Client: The target is an aminopeptidase from Gammaproteobacteria, possibly a single domain of it: MRKDKQQVIGEDITDDAIKLFLAVEPADDTPASLHKLVKAYRGLRIDDFVRFLDFFREAGYDLEAKNDQGEDFIALIQDQRHAEPYVEAVRAARG

The starting design is a 94-residue minibinder: SENEAQKVVIKLYLKEFDTVVTKKELEKAAKKIIKKIKKYVKEKGDYSIFAKMIRVLAYIVSNYYYKNFGEELSEESDLSFFDEEELEEYLKQQ

In silico complex, binder last:
């Protein structure tokens, strides 16, 4: 049987598991909200990232948090290949 | 449970991938997590969760790889440790 090694492997990730991305803390002076967004972006497929954003907002974290360079999540990731759906998801979450 | 097994894998990812920059560092970190997964499964005495834990790790690492290196995984992936054959061989040794 041919093994499916697609660049994004499908898997059912539970709500509890997604919520673990809210608990991660930066080791430096990066705002915690920004750090959580970047870690979730790197680890989650877009449909699970949208679920993460619901939990993120519900917990009261800041979707517009900026580092000391004035860069928010969108500024940090927008030029990366395949970032577009995540940028759109964050813009939608901001309202 | 499978939910608890999933959470173990994600916690390991969040800890071990904090400073990963290169493909070599990614592979090293992923292999380290696989070693810890094997230990967890052995300590629990529940080998039925091993395949699930490896699939969760593959999910996360594939997403990380895709976003940080801008490349698609190939069928002859640099991430051979997610290979179905390696999984089956590990389980046979238990």
């Amino acid at each position: 049987m041919r093994k499916d090694k697609q660049q994004v492997i499908g898997e059912d990730i539970t709500d509890d598991a997604i919520k673990l991305f809210l608990a991660v803390e930066p080791a430096d002076d990066t705002p915690a909200s920004l750090h959580k967004l970047v870690k979730a972006y790197r680890g989650l497929r877009i449909d699970d990232f949208v679920r993460f954003l619901d939990f993120f907002r519900e917990a009261g974290y800041d979707l517009e948090a900026k580092n000391d360079q004035g860069e928010d999540f969108i500024a940090l990731i927008q030029d990366q290949r395949h970032a577009e759906p995540y940028v759109e998801a964050v813009r939608a979450a901001r309202g | 449970s499978e939910n608890e097994a999933q959470k173990v894998v994600i916690k390991l990812y969040l800890k071990e991938f904090d400073t990963v920059v290169t493909k070599k560092e990614l592979e090293k970190a992923a292999k380290k997590i696989i070693k810890k997964i094997k230990k967890y499964v052995k300590e629990k005495g529940d080998y039925s969760i091993f395949a699930k834990m490896i699939r969760v790790l593959a999910y996360i690492v594939s997403n990380y790889y895709y976003k940080n290196f801008g490349e698609e995984l190939s069928e002859e992936s640099d991430l051979s440790f997610f290979d179905e054959e390696e999984l089956e061989e590990y389980l046979k040794q238990q």

Where do they meet?

Consultant: The binder's first helix lies across the target's Ile13, Ala17, Leu20 and Phe21, a nonpolar patch bordered by Thr14, Asp16 and Lys39. Its third helix meets target Glu11, the stretch from Tyr41 to Asp48, and His82 and Tyr86. All the structures and binding changes here are computed by a model, and none is measured.

Client: With the starting design as the reference, what does the binder edit Asp18→Gly do?

Consultant: Computed binding stays about the same. This first-helix position loses its salt bridge to target Lys39, while the backbone of binder Phe17 gains a hydrogen bond to that lysine, which may compensate. The edit is not kept.

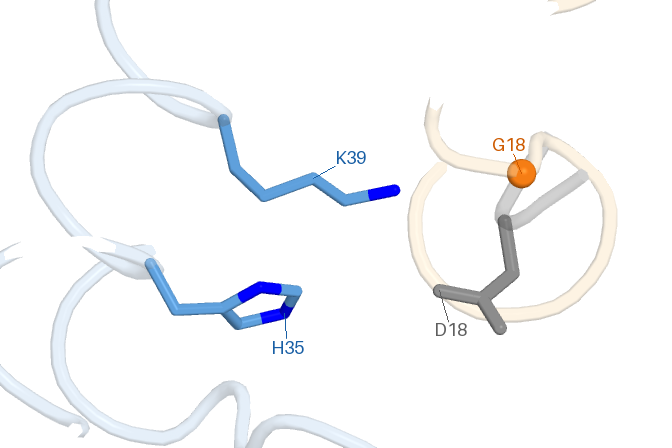
Asp18→Gly near target His35 and Lys39, with the old side chain gray, the new one orange and target residues blue. In every panel, a dashed line is a polar contact in that particular model; the text goes by what most predictions agree on, which may be fewer bonds.

Client: What about Tyr66→Glu in the third helix?

Consultant: The modelled interface improves. Tyrosine rests against target His82 and hydrogen-bonds to it, whereas glutamate only grazes it. Elsewhere, binder Ile60 reaches target Phe21, and binder Tyr13 leaves target Gly43. These contacts do not readily explain the gain. This variant becomes the reference.

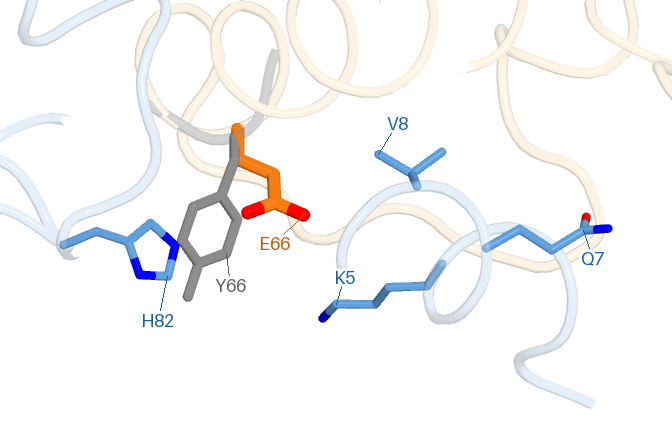
Tyr66→Glu with target Lys5, Gln7, Val8 and His82.

Client: And Arg55→Phe + Tyr59→Phe, on the same helix?

Consultant: Computed binding goes down. Position 55 trades target Glu11 for Val8. Phe59 still touches target Arg45, but loses the tyrosine's hydrogen bonds to the Arg45 backbone and Asp48, along with its contacts to Glu11, Ile13 and Leu44. The missing hydroxyl is a plausible cause, though the two edits cannot be judged separately. Both are dropped.

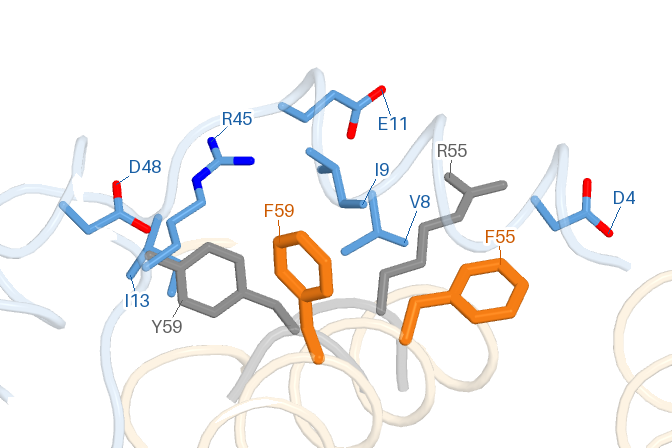
Arg55→Phe + Tyr59→Phe among target Val8, Glu11, Ile13, Arg45 and Asp48.

Client: How does Tyr13→Gln fare?

Consultant: Predicted binding is essentially unchanged. The first-helix tyrosine lies against target Phe21, which glutamine hardly reaches. Binder Asn63 gains contact with target Leu44 and the Arg45 backbone, while some nonpolar contacts elsewhere lapse. The ring pairing appears dispensable, and the reference stands.

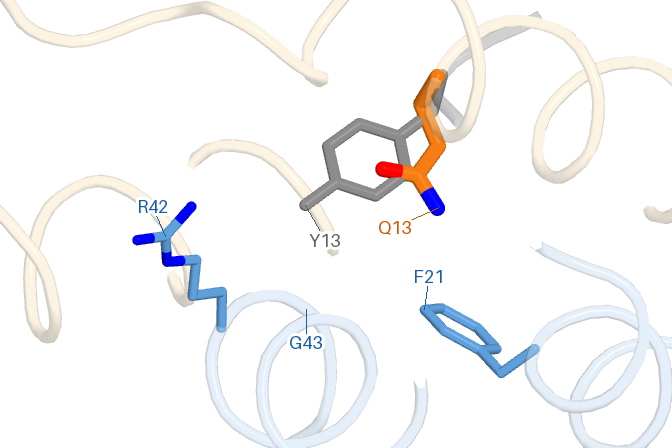
Tyr13→Gln beside target Phe21, Arg42 and Gly43.

Client: What happens with Glu72→Trp, in a binder loop?

Consultant: There is no clear predicted gain or loss. Glutamate brushes target Arg81, while tryptophan settles against His82, and binder Asn63 adds a hydrogen bond to the target's Arg45 backbone. Extra contact here seems to count for little, so Glu72 stays.

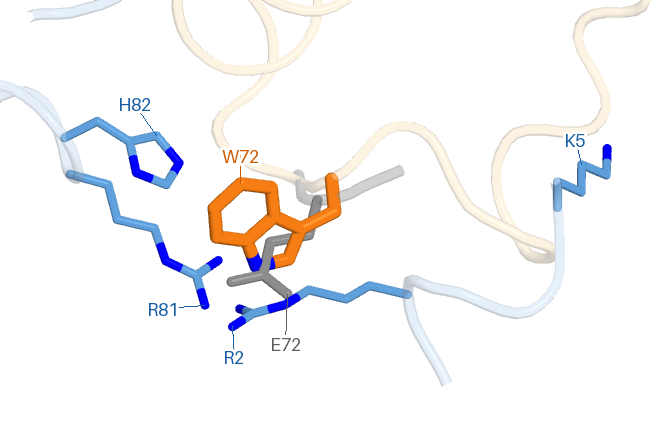
Glu72→Trp with target Arg2, Lys5, Arg81 and His82.

Client: And next door, Glu71→Lys?

Consultant: The model rates it about level with the reference. Glutamate's faint contact with target Arg81 disappears, as does the backbone hydrogen bond from binder Gly70 to that arginine, and lysine finds no lasting partner. This suggests the loop contributes little. The edit is left out.

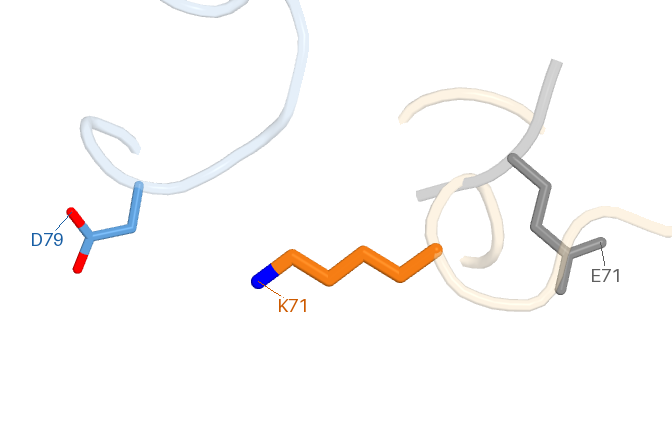
Glu71→Lys near target Asp79, with the old binder laid onto the new pose.

Client: What does Asn3→His do at the start of the first helix?

Consultant: Computed binding holds steady. Asparagine hydrogen-bonds to target Thr14 and Asp16, while histidine simply leans on Thr14. Hydrogen bonds at a helix end often compete with water, which may be why these can be spared. Asn3 remains.

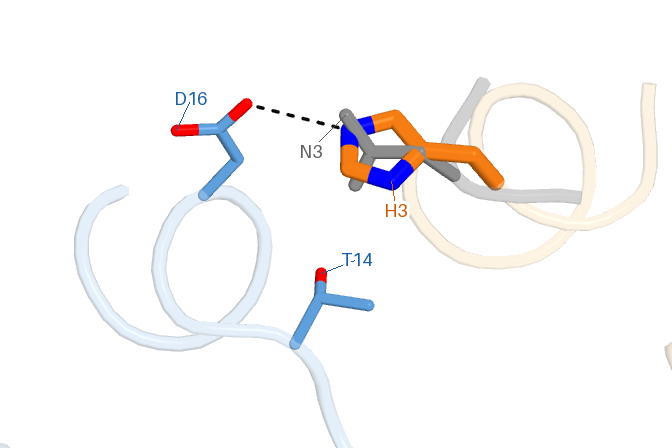
Asn3→His beside target Thr14 and Asp16.

Client: How about Lys52→Arg, in the third helix?

Consultant: It is about as likely to bind, by the model. Lysine forms a salt bridge with target Glu11, but arginine, despite the same charge, only skims it. That bridge does not look essential, and the reference is unchanged.

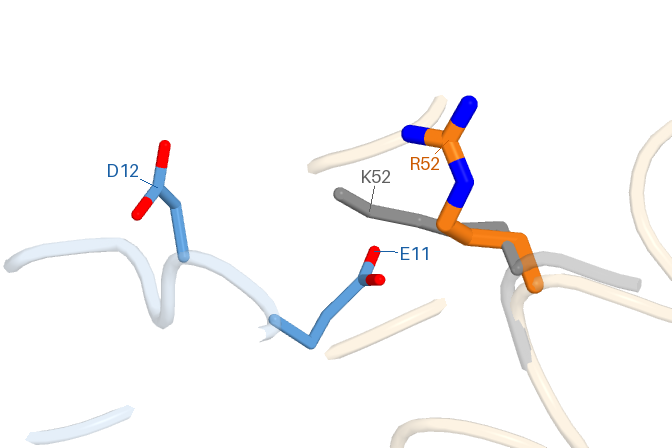
Lys52→Arg near target Glu11 and Asp12.

Client: What comes of Lys7→Leu + Ile60→Phe?

Consultant: The modelled interface is no better or worse overall. In the first helix, leucine keeps lysine's contacts with target Asp16 and Leu20 and adds Ala17. In the third, phenylalanine extends beyond target Phe21 to Ile13, Gly43 and Leu44. The wider footprint brings no predicted benefit, for reasons the contacts leave unclear. Neither edit is carried forward.

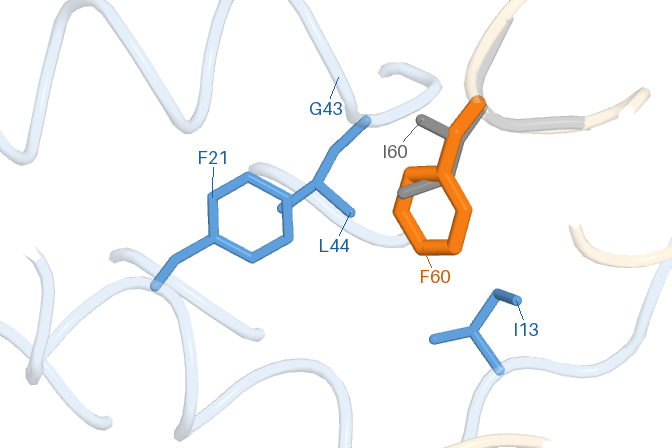
Ile60→Phe among target Ile13, Phe21, Gly43 and Leu44.

Client: And Ala58→Met?

Consultant: The prediction hardly moves. Either side chain at this third-helix position touches target Val8, and methionine's extra length finds no further partner. Ala58 is retained.

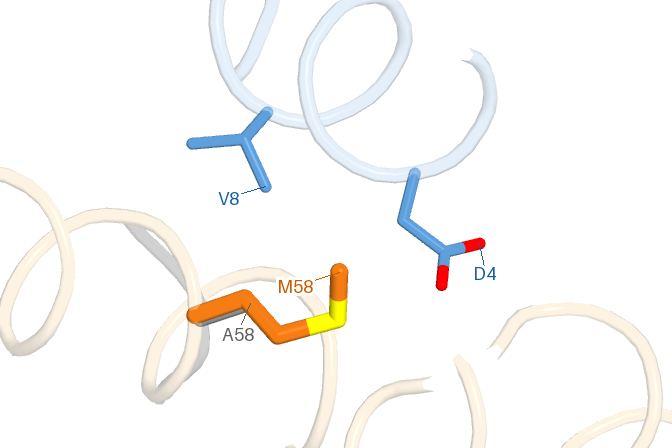
Ala58→Met near target Asp4 and Val8.

Client: What about Ile10→Lys + Glu75→Leu?

Consultant: This is a large predicted loss, and the model cannot place the binder with any confidence. In the reference, first-helix Ile10 nestles against target Ala17, Leu20 and Phe21, while fourth-helix Glu75 scarcely meets target Arg2. Burying a charge in that nonpolar patch is the likelier cause, but neither edit is tested alone. Both are discarded.

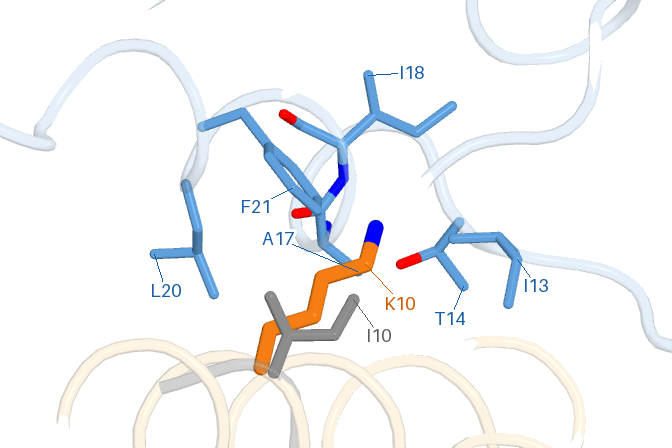
Ile10→Lys, with the variant laid onto the earlier design's pose, among target Ile13, Ala17, Leu20 and Phe21.

Client: How does Val56→Arg compare?

Consultant: It comes out roughly even in computed binding. The third-helix valine touches target Glu11 and Ile13; arginine keeps Ile13 and hydrogen-bonds to the Glu11 backbone. However, target Glu11 loses its salt bridge to binder Lys52 and has the like charge of binder Glu2 nearby. These changes may cancel, and Val56 stays.

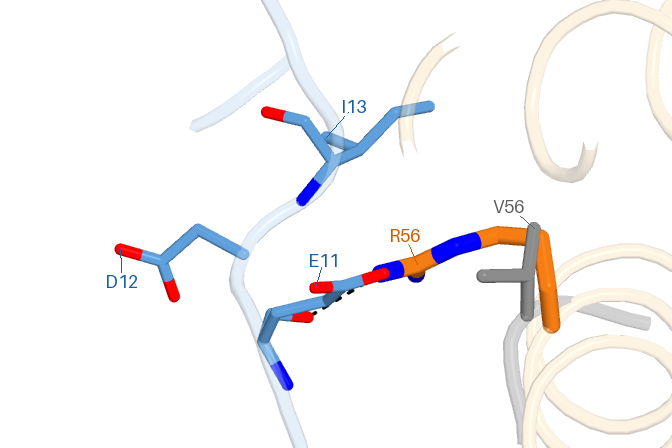
Val56→Arg beside target Glu11, Asp12 and Ile13.

Client: And Tyr13→Trp + Tyr59→Trp?

Consultant: The pair is predicted to impair binding. Position 13 loses target Phe21 and makes no stable contact instead. Trp59 lies against target Ile9, Ile13 and Arg45, but lacks the hydrogen bonds to the Arg45 backbone and Asp48. Both variants that replace Tyr59 thus lose those bonds and fare worse, which points to its hydroxyl, although each carries a second edit. The reference keeps both tyrosines.

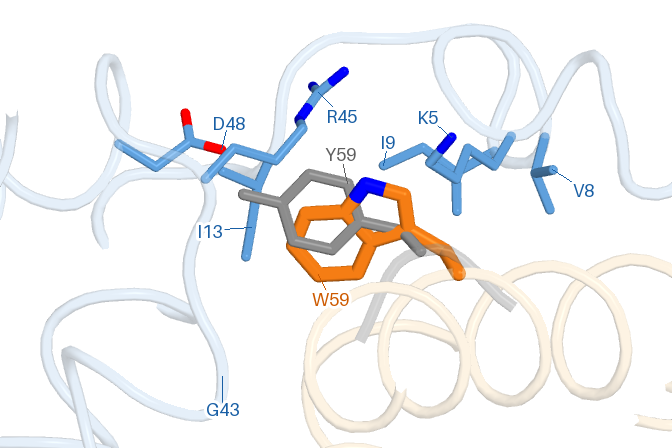
Tyr59→Trp among target Ile9, Ile13, Gly43, Arg45 and Asp48.

Client: What does Lys52→His do?

Consultant: Modelled binding is much the same. Histidine gives up the salt bridge and only brushes target Glu11. As with arginine here, the interface seems able to manage without that pairing. Lys52 remains.

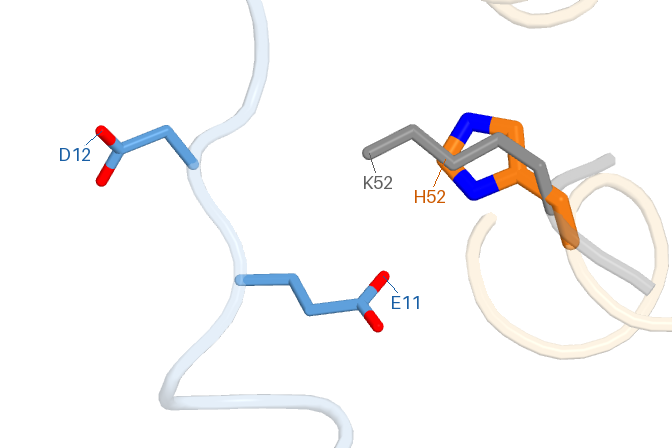
Lys52→His near target Glu11 and Asp12.

Client: What about Ile60→Leu + Tyr64→Phe, both in the third helix?

Consultant: Computed binding goes up. Isoleucine sits against target Phe21, whereas leucine lightly touches Phe21, Arg42 and Gly43. Phe64 preserves the tyrosine's contact with target Arg42 and the hydrogen bond between their backbones, neither of which needs a hydroxyl. Binder Tyr13 also regains target Gly43. The helices may seat better around that glycine, but neither edit can be credited alone. Both enter the reference, joining Glu66.

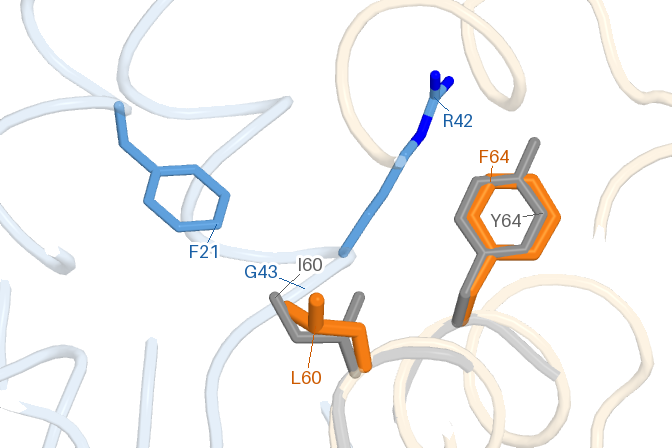
Ile60→Leu + Tyr64→Phe beside target Phe21, Arg42 and Gly43.

Client: And Asp78→Phe, in the fourth helix?

Consultant: This variant is more likely to bind, by the model. Neither side chain has a persistent contact with the target, and binder Tyr59 loses touch with target Ile13, so the contacts offer no explanation. An effect on the binder's own fold is possible. Phe78 is carried into the new reference.

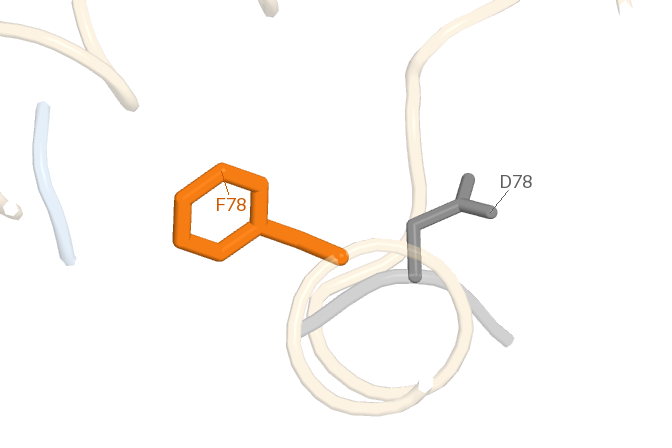
Asp78→Phe, with no target residue close enough to be drawn.

Client: How does Lys7→Met fare?

Consultant: It makes no appreciable difference to predicted binding. Methionine meets target Asp16, Ala17 and Leu20 just as lysine does. Together with the variant carrying leucine here, this suggests that the nonpolar stem matters more than the charge. The edit is not adopted.

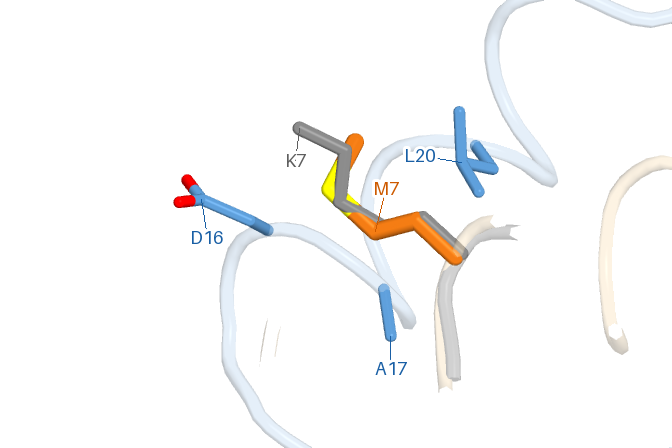
Lys7→Met beside target Asp16, Ala17 and Leu20.

Client: Which design ranks highest overall?

Consultant: The one carrying Ile60→Leu + Tyr64→Phe + Tyr66→Glu + Asp78→Phe. Its computed binding is far better than the starting design's, and its interface is predicted with confidence. Its sequence is: SENEAQKVVIKLYLKEFDTVVTKKELEKAAKKIIKKIKKYVKEKGDYSIFAKMIRVLAYLVSNFYEKNFGEELSEESFLSFFDEEELEEYLKQQ

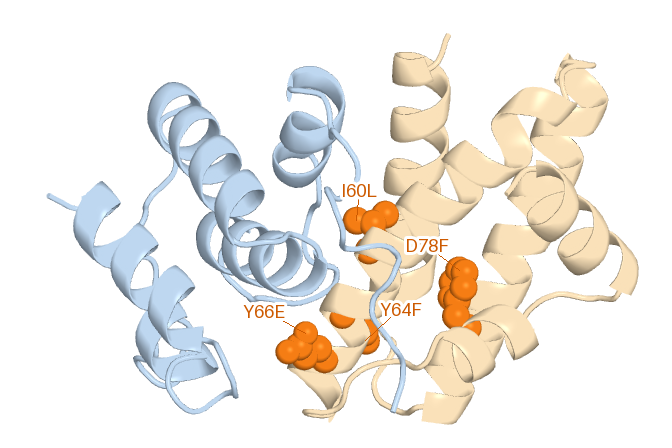
The whole final complex, with the target pale blue, the binder pale orange and the side chains that differ from the start as orange spheres.

Client: So what does this target want from a binder?

Consultant: The predictions favor a nonpolar face on the first helix, with binder Ile10 and Leu14 covering the target's patch around Ala17, Leu20 and Phe21. On the third helix, they favor tyrosine at 59, whose ring meets target Leu44 and Arg45 and whose hydroxyl can bond to the Arg45 backbone and Asp48. Binder Lys67 hydrogen-bonds to target Tyr86 and the backbones of Tyr41 and Leu44, and binder Gln6 to the target backbone at Asp12 and Thr14. The roles of binder Gln6, Leu14 and Lys67 rest on the modelled structure alone, since no variant changes them.

Around that core, the model prefers the binder with Leu60 and Phe64 together, glutamate at 66 and phenylalanine at 78, though none works through an obvious new bond to the target. Binder positions 3, 7, 18, 52, 56, 58, 71 and 72 tolerate the edits tried without predicted benefit, as does 13 with glutamine.

The predictions argue against a charge at binder position 10 and against aromatic replacements for Tyr59 that lack its hydroxyl. Both warnings come from paired edits, so keeping binder Arg55, which pairs with target Glu11 in the final model, is also prudent. Adding bulk merely to touch more of this target brings no computed gain.